Interviewer: The target is a DUF4398 domain-containing protein from Verrucomicrobiota, possibly just one domain of it: MKHRTAFWLMLALVLSQAMAPLSGNEADDQPHMREAIGHLEAARTAKAPLTSLNAARKELVSAKPNKKGQRKDAIAYVDEAIAYATTGDRAKMQEKITKAISNVKSGIARSK

The starting binder is a nanobody, numbered sequentially along its chain: EVQLVESGGGLVQAGGSLRLSCVASGIFDIDFPPAWYRQPPGNERDWVATIFNGFIKPADSVKGRFTVSRDNAKNTLYLQMNSLEPEDTATYYCWDFERDIWGQGTLVTVSS

The predicted pose of the binder on its target:
């Protein structure tokens, strides 16, 4: 029973990555946004997520701006995640991390 | 070595006010704990208020009565408590979530 829950969580992560195809011209134009994704994913499972969230924020601040504001929106969601981490509300923290990742991936895809 | 020191607690009549301070020492960066918690006698610690990068949120139970603020130059977090009620009786802590450290706390007793 518990094993199937862990299995589905791993499948959801794989499906999420597959459903956000960054193929083509994704990596080299926004290296800071790519680094931010790594830090955001680390924050999901960290016992002390603030270090990872702060690192993600620094990467996003260093990244090139997007025309549609995806970088700006991602920074805002990271700041909300940081705040909710300090309240102890890990569920809300996770929600904001998910929204931040979604905006980062969209920003990478649109920057060509 | 990082230490958090709370002060300003004491005995106060219902309807009264107190101002708590949390001074962080040994920290050389500005990654100061942004949150207050409290532990009522015989109960678990509960989140009270957070201030972080424009995010200011009190818990519902203290909204309108407690105000959190920070003086970064003094590395000090404040909690202004107004209209105190006997149910506010607790030991109040500031928390460095990233380092998982607490101060020794400051006791607030509200008499009816």

Where do they meet?

Designer: Mainly along a target helix, from D79 to T87. In the binder's CDR2 loop, T50 hydrogen-bonds to target T86 and N53 to target D79, while F52 rests on target I82 and F55 on target A83 and Y84. Framework W47 lies against target T87. All the structures and binding outcomes here come from computation, and none from measurement.

Interviewer: That design is our baseline, and substitutions are always in the binder. What about F52Y, F55Q and E98S? The phenylalanines cover target I82, A83 and Y84, and E98 in CDR3 grazes target N54.

Designer: It is a poorer predicted binder, with no reliable placement on the target. Making both aromatic contacts more polar may weaken the packing, but no new contacts can be read.

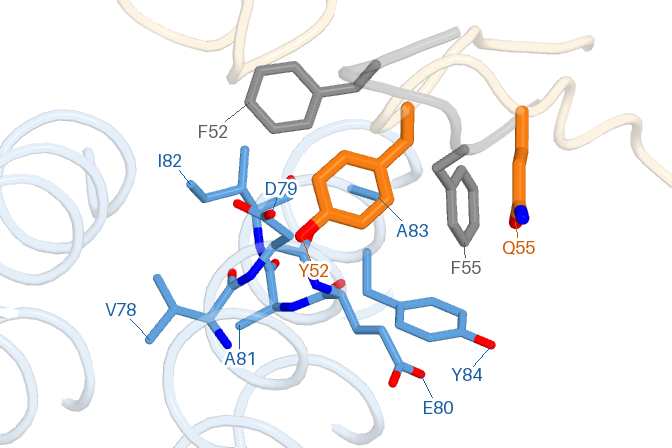
F52Y and F55Q beside target D79 to Y84, with old side chains gray, new ones orange and target residues blue. Throughout, dashed lines are the polar contacts of just the one model drawn; the text counts only contacts that most of the models share.

Interviewer: And F52Y with F97Y? F52 sits on target I82, while F97 in CDR3 has no lasting contact.

Designer: The predicted effect is negative. Each ring gains only a hydroxyl, yet the binding position becomes uncertain, and neither can be singled out.

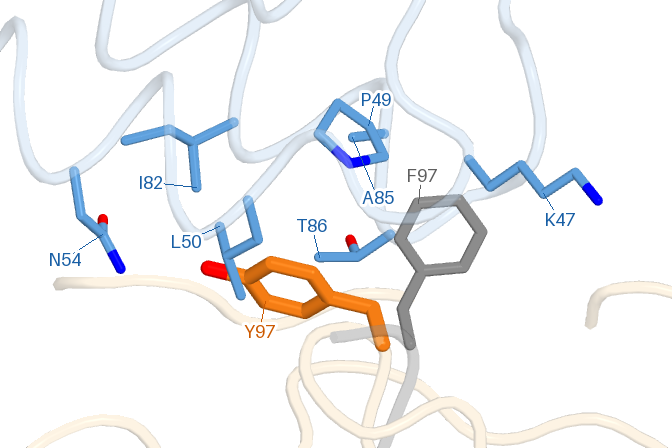
F97Y near target L50, I82 and T86.

Interviewer: Next come P34V, F52L, F55L and E98Q. P34 in CDR1 brushes target T86, E98 brushes target N54, and the rings lie on the helix.

Designer: This is a poorer predicted binder, with no dependable pose. Leucine keeps the hydrophobic character but loses the flat ring, which might matter alongside the other changes.

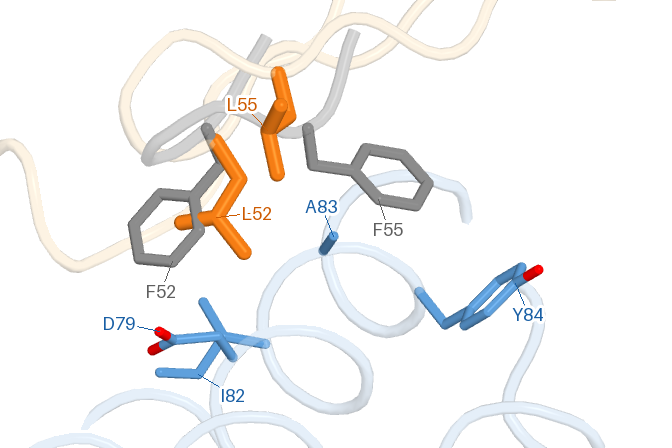
F52L and F55L beside target I82, A83 and Y84.

Interviewer: What of A35R, T50V and F97L? A35 just reaches target T86, T50 hydrogen-bonds to it, and F97 has no steady partner.

Designer: The predicted effect is negative, and the pose is unresolved. Valine resembles threonine but lacks the hydroxyl for hydrogen bonding, and arginine may be too bulky at 35.

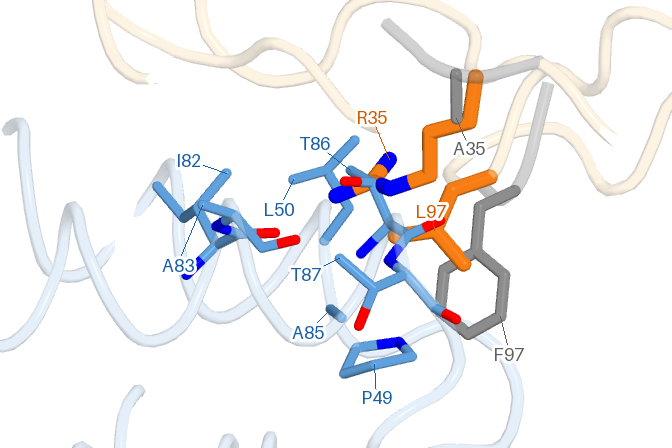
F97L and A35R near target L50, T86 and T87.

Interviewer: Take D31L, A35V and F97H. Of the old residues, only A35 touches the target, lightly, at T86.

Designer: They give a poorer predicted binder with no trustworthy placement. So few contacts are involved that they offer little explanation.

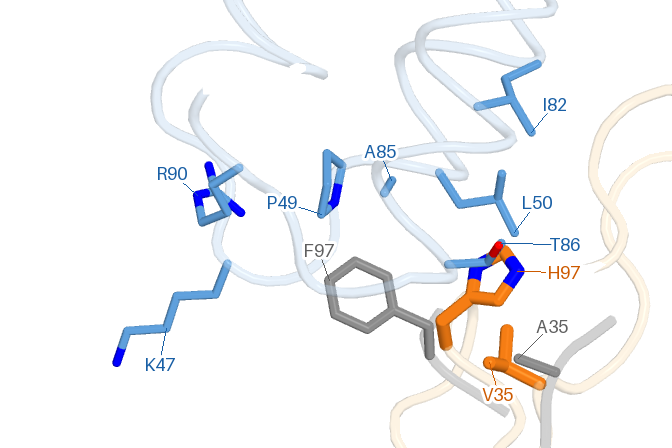
F97H and A35V near target L50, A85 and T86.

Interviewer: Suppose A35 stays, with just D31L and F97V, at positions that have no steady target contact.

Designer: The predicted effect is negative, again without a settled pose. These residues might support the shape of CDR1 and CDR3, but that is conjecture.

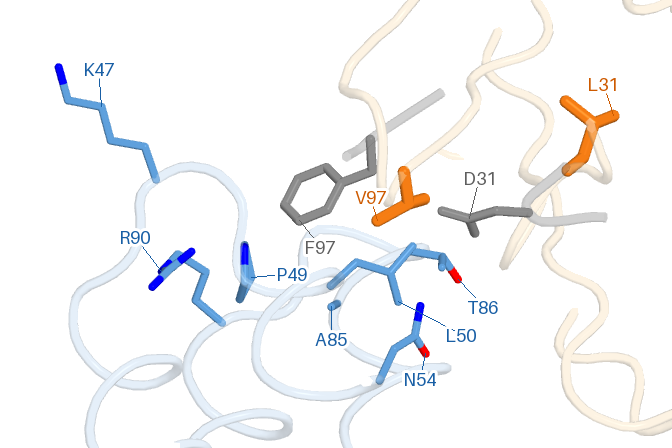
F97V and D31L near target L50, N54 and T86.

Interviewer: How about D31E, A35G, F52Y and E98D? D31 has no regular partner, A35 and E98 skim target T86 and N54, and F52 meets target I82.

Designer: Although both acidic positions keep their charge, it is a poorer predicted binder. The pose is uncertain, leaving the cause open.

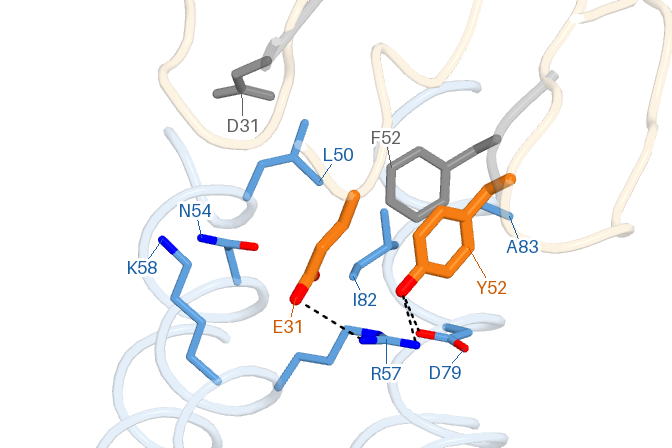
F52Y and D31E near target N54, R57, D79 and I82.

Interviewer: Then P34L, T50I, F55W and F97E? P34 grazes target T86, T50 hydrogen-bonds to it, F55 covers target A83 and Y84, and F97 makes no stable contact.

Designer: The predicted effect is negative, and no convincing pose emerges. Losing the threonine hydroxyl or crowding the helix with tryptophan could each contribute.

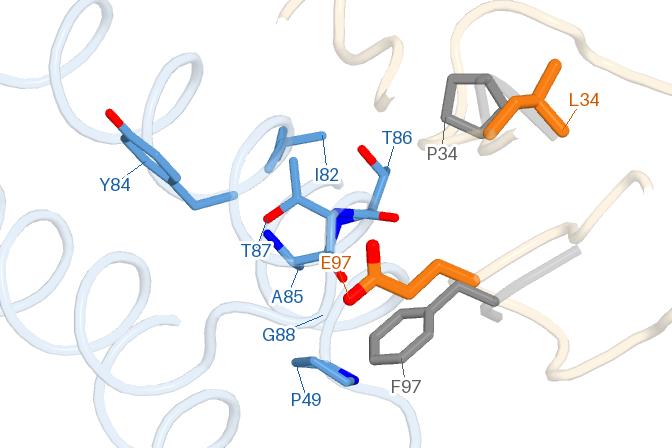
F97E and P34L near target I82, A85 and T86.

Interviewer: Consider D31S, N53H, F55L and F97L. N53 hydrogen-bonds to target D79 and F55 lies on target A83 and Y84, while the others lack steady partners.

Designer: That makes a poorer predicted binder, with no reliable position. Disturbing neighbouring CDR2 contacts is a possible cause.

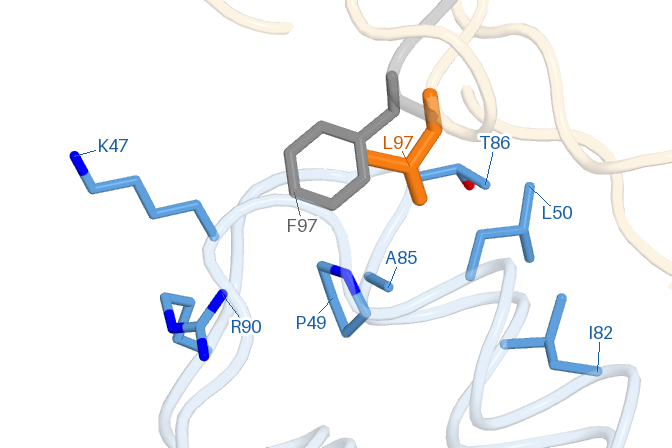
F97L near target L50, I82 and T86.

Interviewer: What happens with P34G and F55P, replacing a light touch on target T86 and the ring over target A83 and Y84?

Designer: The predicted effect is negative, and the placement is unclear. Glycine loosens a backbone and proline constrains it, so both loops may change shape. The baseline remains the starting design.

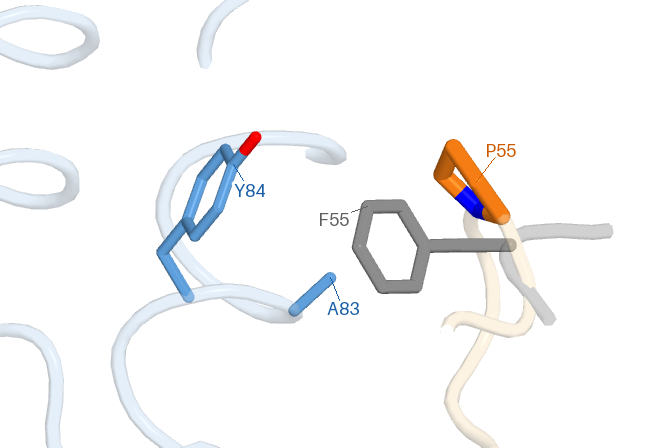
F55P beside target A83 and Y84.

Interviewer: Now N53R, F55V, K57L and P58Y, all in CDR2. N53 bonds to target D79 and F55 covers target A83 and Y84. Binder K57 and P58 have no steady contacts.

Designer: This is a far better predicted binder and becomes the baseline. V55 lies against target D79, E80 and A83, while L57 takes over the patch at target A83 and Y84. R53 packs against target D79 and R57, despite sharing the latter's positive charge. Y58 finds no steady partner, and binder F97 now meets target T86. Spreading hydrophobic side chains along the helix plausibly improves the fit, though the substitutions share the credit.

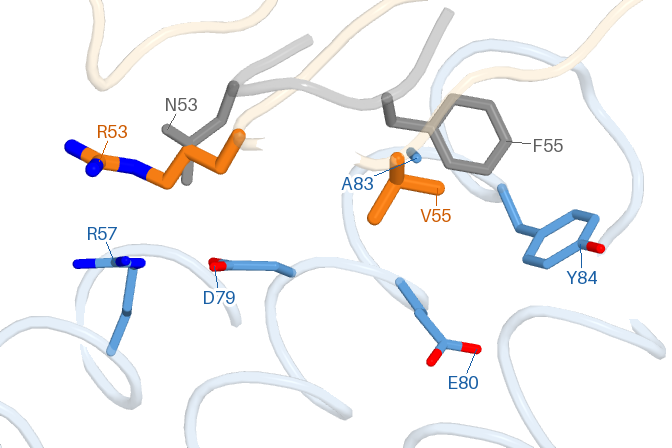
F55V and N53R beside target R57, D79, E80 and A83.

Interviewer: From there, what do D29G, F32D, P33A and F52Y do? The CDR1 residues have no steady contacts, and F52 now rests on target D79 and I82.

Designer: The predicted effect is about neutral, so the baseline stays. Y52 keeps the ring's contacts, A33 brushes target I82 and T86, and binder T50 gains packing on target T86. G29 and D32 remain unengaged. The interface seems to tolerate these changes.

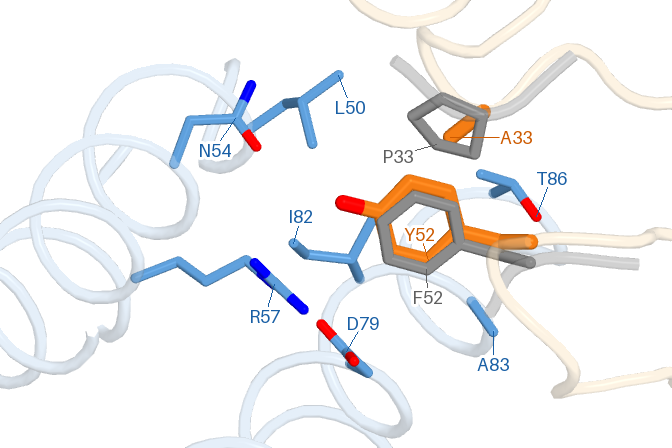
F52Y and P33A near target D79, I82 and T86.

Interviewer: And F52Y with F97A? F52 lies on target D79 and I82, and F97 on target L50 and T86.

Designer: It is a better predicted binder, and both are carried forward. Y52 holds the same contacts, while A97 only grazes target L50 and T86. A smaller side chain may let CDR3 settle more comfortably, but neither substitution appears alone, and the contacts show no obvious gain.

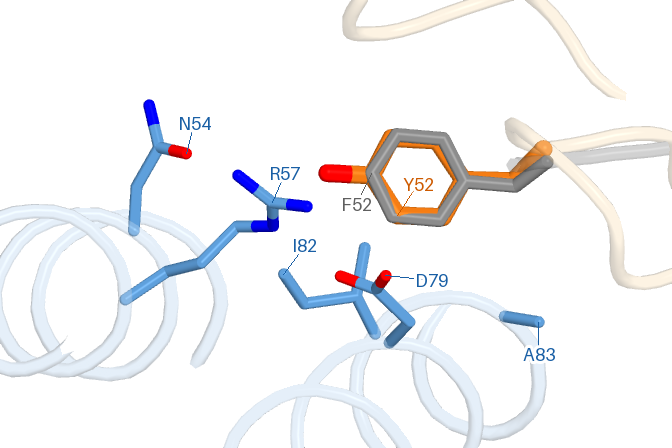
F52Y beside target D79 and I82.

Interviewer: What about P33A and E98N? P33 has no steady contact, and E98 lightly touches target L50 and N54.

Designer: Predicted binding is essentially unchanged, and neither is kept. N98 hydrogen-bonds to target N54, A33 brushes target T86, and A97 sits closer against that threonine. The new bond may merely replace one with water.

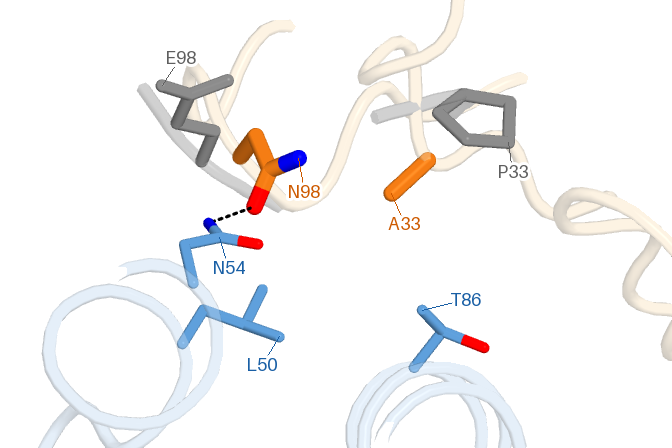
E98N and P33A near target L50, N54 and T86.

Interviewer: Pair E98N with P34L instead. P34 has no steady contact in this baseline, and E98 skims target L50 and N54.

Designer: The predicted effect is again roughly neutral, leaving the baseline in place. Neither new residue holds a contact, though binder P33 now meets target L50. The N98 hydrogen bond therefore looks dependent on its surroundings.

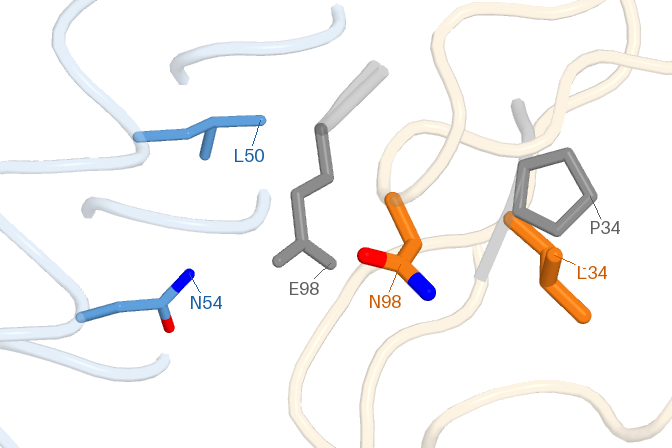
E98N and P34L near target L50 and N54.

Interviewer: Then I30D and P34L in CDR1, with G54S in CDR2? None of the old residues steadily touches the target.

Designer: The predicted effect is positive, and all three join the baseline. The new residues make no steady contacts either, so direct packing doesn't explain it. They might favor a suitable loop shape, since serine, for example, is less flexible than glycine.

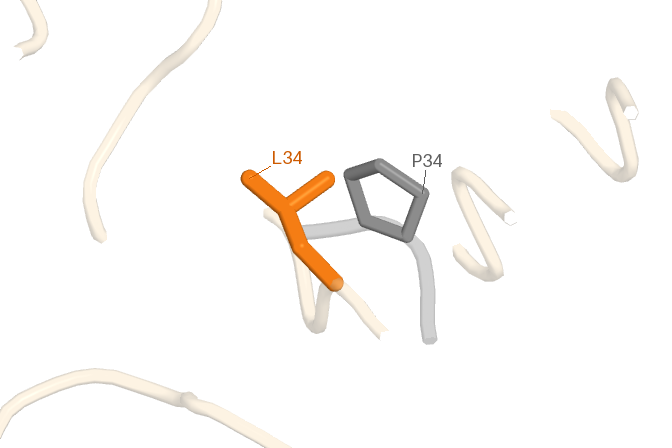
P34L, with no target residue close enough to be drawn.

Interviewer: How do Y52W, L57I, W95S and A97Y fare? Y52 meets target D79 and I82, and L57 meets target A83 and Y84. In CDR3, W95 rests on target T86 and A97 grazes target L50 and T86.

Designer: They make a poorer predicted binder and are dropped. W52 and I57 keep their packing, and W52 adds a hydrogen bond to target D79. Binder D31 gains a backbone hydrogen bond to target N54 and a salt bridge to target K58, and binder F32 reaches target L50. But S95 and Y97 have no steady contacts, and E98 loses the hydrogen bond it makes to target N54 in this baseline. The CDR3 losses may outweigh the gains.

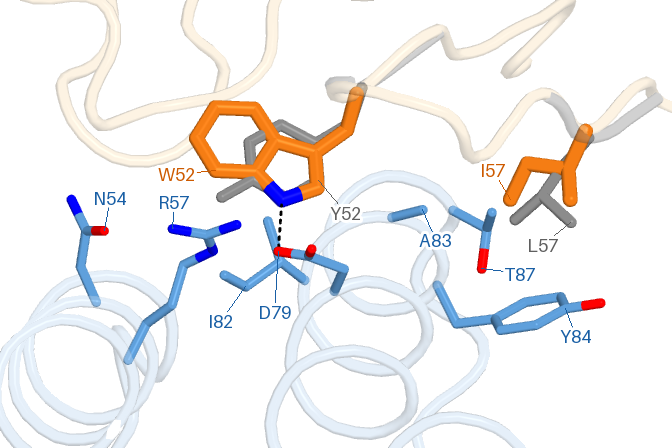
Y52W and L57I beside target D79, I82, A83 and Y84.

Interviewer: What about L57F and A97S? L57 covers target A83 and Y84, and A97 just reaches target L50 and T86.

Designer: The predicted effect is strongly negative, so the baseline stands. F57 covers the same patch, S97 grazes only target L50, and Y52 gains a hydrogen bond to target D79. However, V55 loses target E80, and E98 loses its bond to target N54. The larger ring may displace its neighbours, though serine could contribute too.

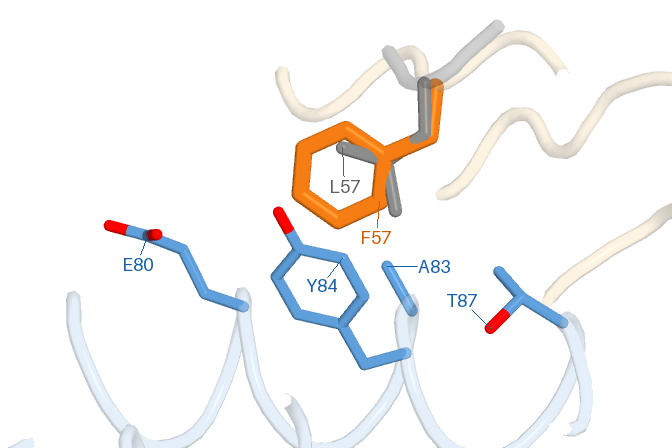
L57F near target E80, A83 and Y84.

Interviewer: And T50M, Y52S, R53S and L57F? T50 packs against target A83 and T86, hydrogen-bonding to the latter. Y52 lies on target D79 and I82, R53 on target R57, and L57 on target A83 and Y84.

Designer: It is a far poorer predicted binder, and the pose shifts. M50 moves to target D79 and A83, and F57 to target E80. S52 hydrogen-bonds to target D79 but leaves I82, and S53 hardly reaches target R57. CDR1 gains contacts with target R57 and K58, while P33 loses target I82, V55 loses target E80, and framework Y37 loses its hydrogen bond to the backbone of target T86. Removing the threonine hydroxyl and the aromatic ring together probably unseats CDR2.

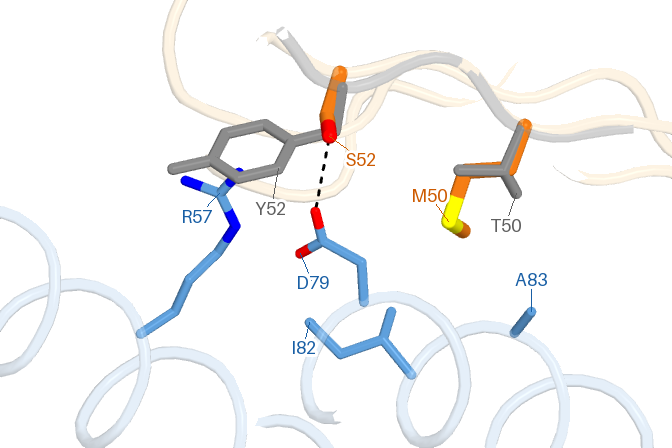
T50M and Y52S near target D79, I82 and A83.

Interviewer: Which design comes out best overall?

Designer: The baseline carrying I30D, P34L, F52Y, N53R, G54S, F55V, K57L, P58Y and F97A. It is a far better predicted binder than the start, with a confidently modelled interface: EVQLVESGGGLVQAGGSLRLSCVASGIFDDDFPLAWYRQPPGNERDWVATIYRSVILYADSVKGRFTVSRDNAKNTLYLQMNSLEPEDTATYYCWDAERDIWGQGTLVTVSS

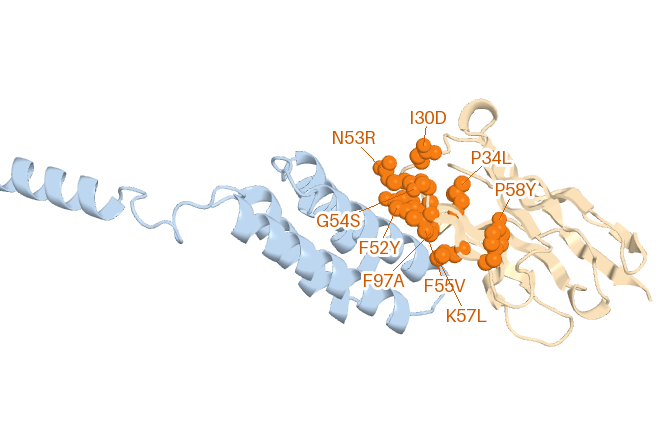
The whole final complex, with the target pale blue, the binder pale orange and side chains that differ from the start as orange spheres.

Interviewer: So what does this target want from a binder?

Designer: The predictions favor close packing along its D79 to T87 helix. In the binder, that means an aromatic ring at 52 over target D79 and I82, valine at 55 against target D79, E80 and A83, and leucine at 57 over target A83 and Y84. Binder P33 adds packing on target I82, and W47 on target T87.

Around target T86, they favor hydrogen bonds from binder T50 and Y37, packing from W95, and a small residue at 97. Nearby, binder E98 bonds to target N54, and R53 is tolerated against target R57 despite the like charge.

They disfavor designs that put phenylalanine at 57, remove the hydroxyl at 50, or lose the ring at 52 or 95, although each of those changes comes with others. An extra hydrogen bond or salt bridge does not rescue predicted binding in designs that give up established contacts.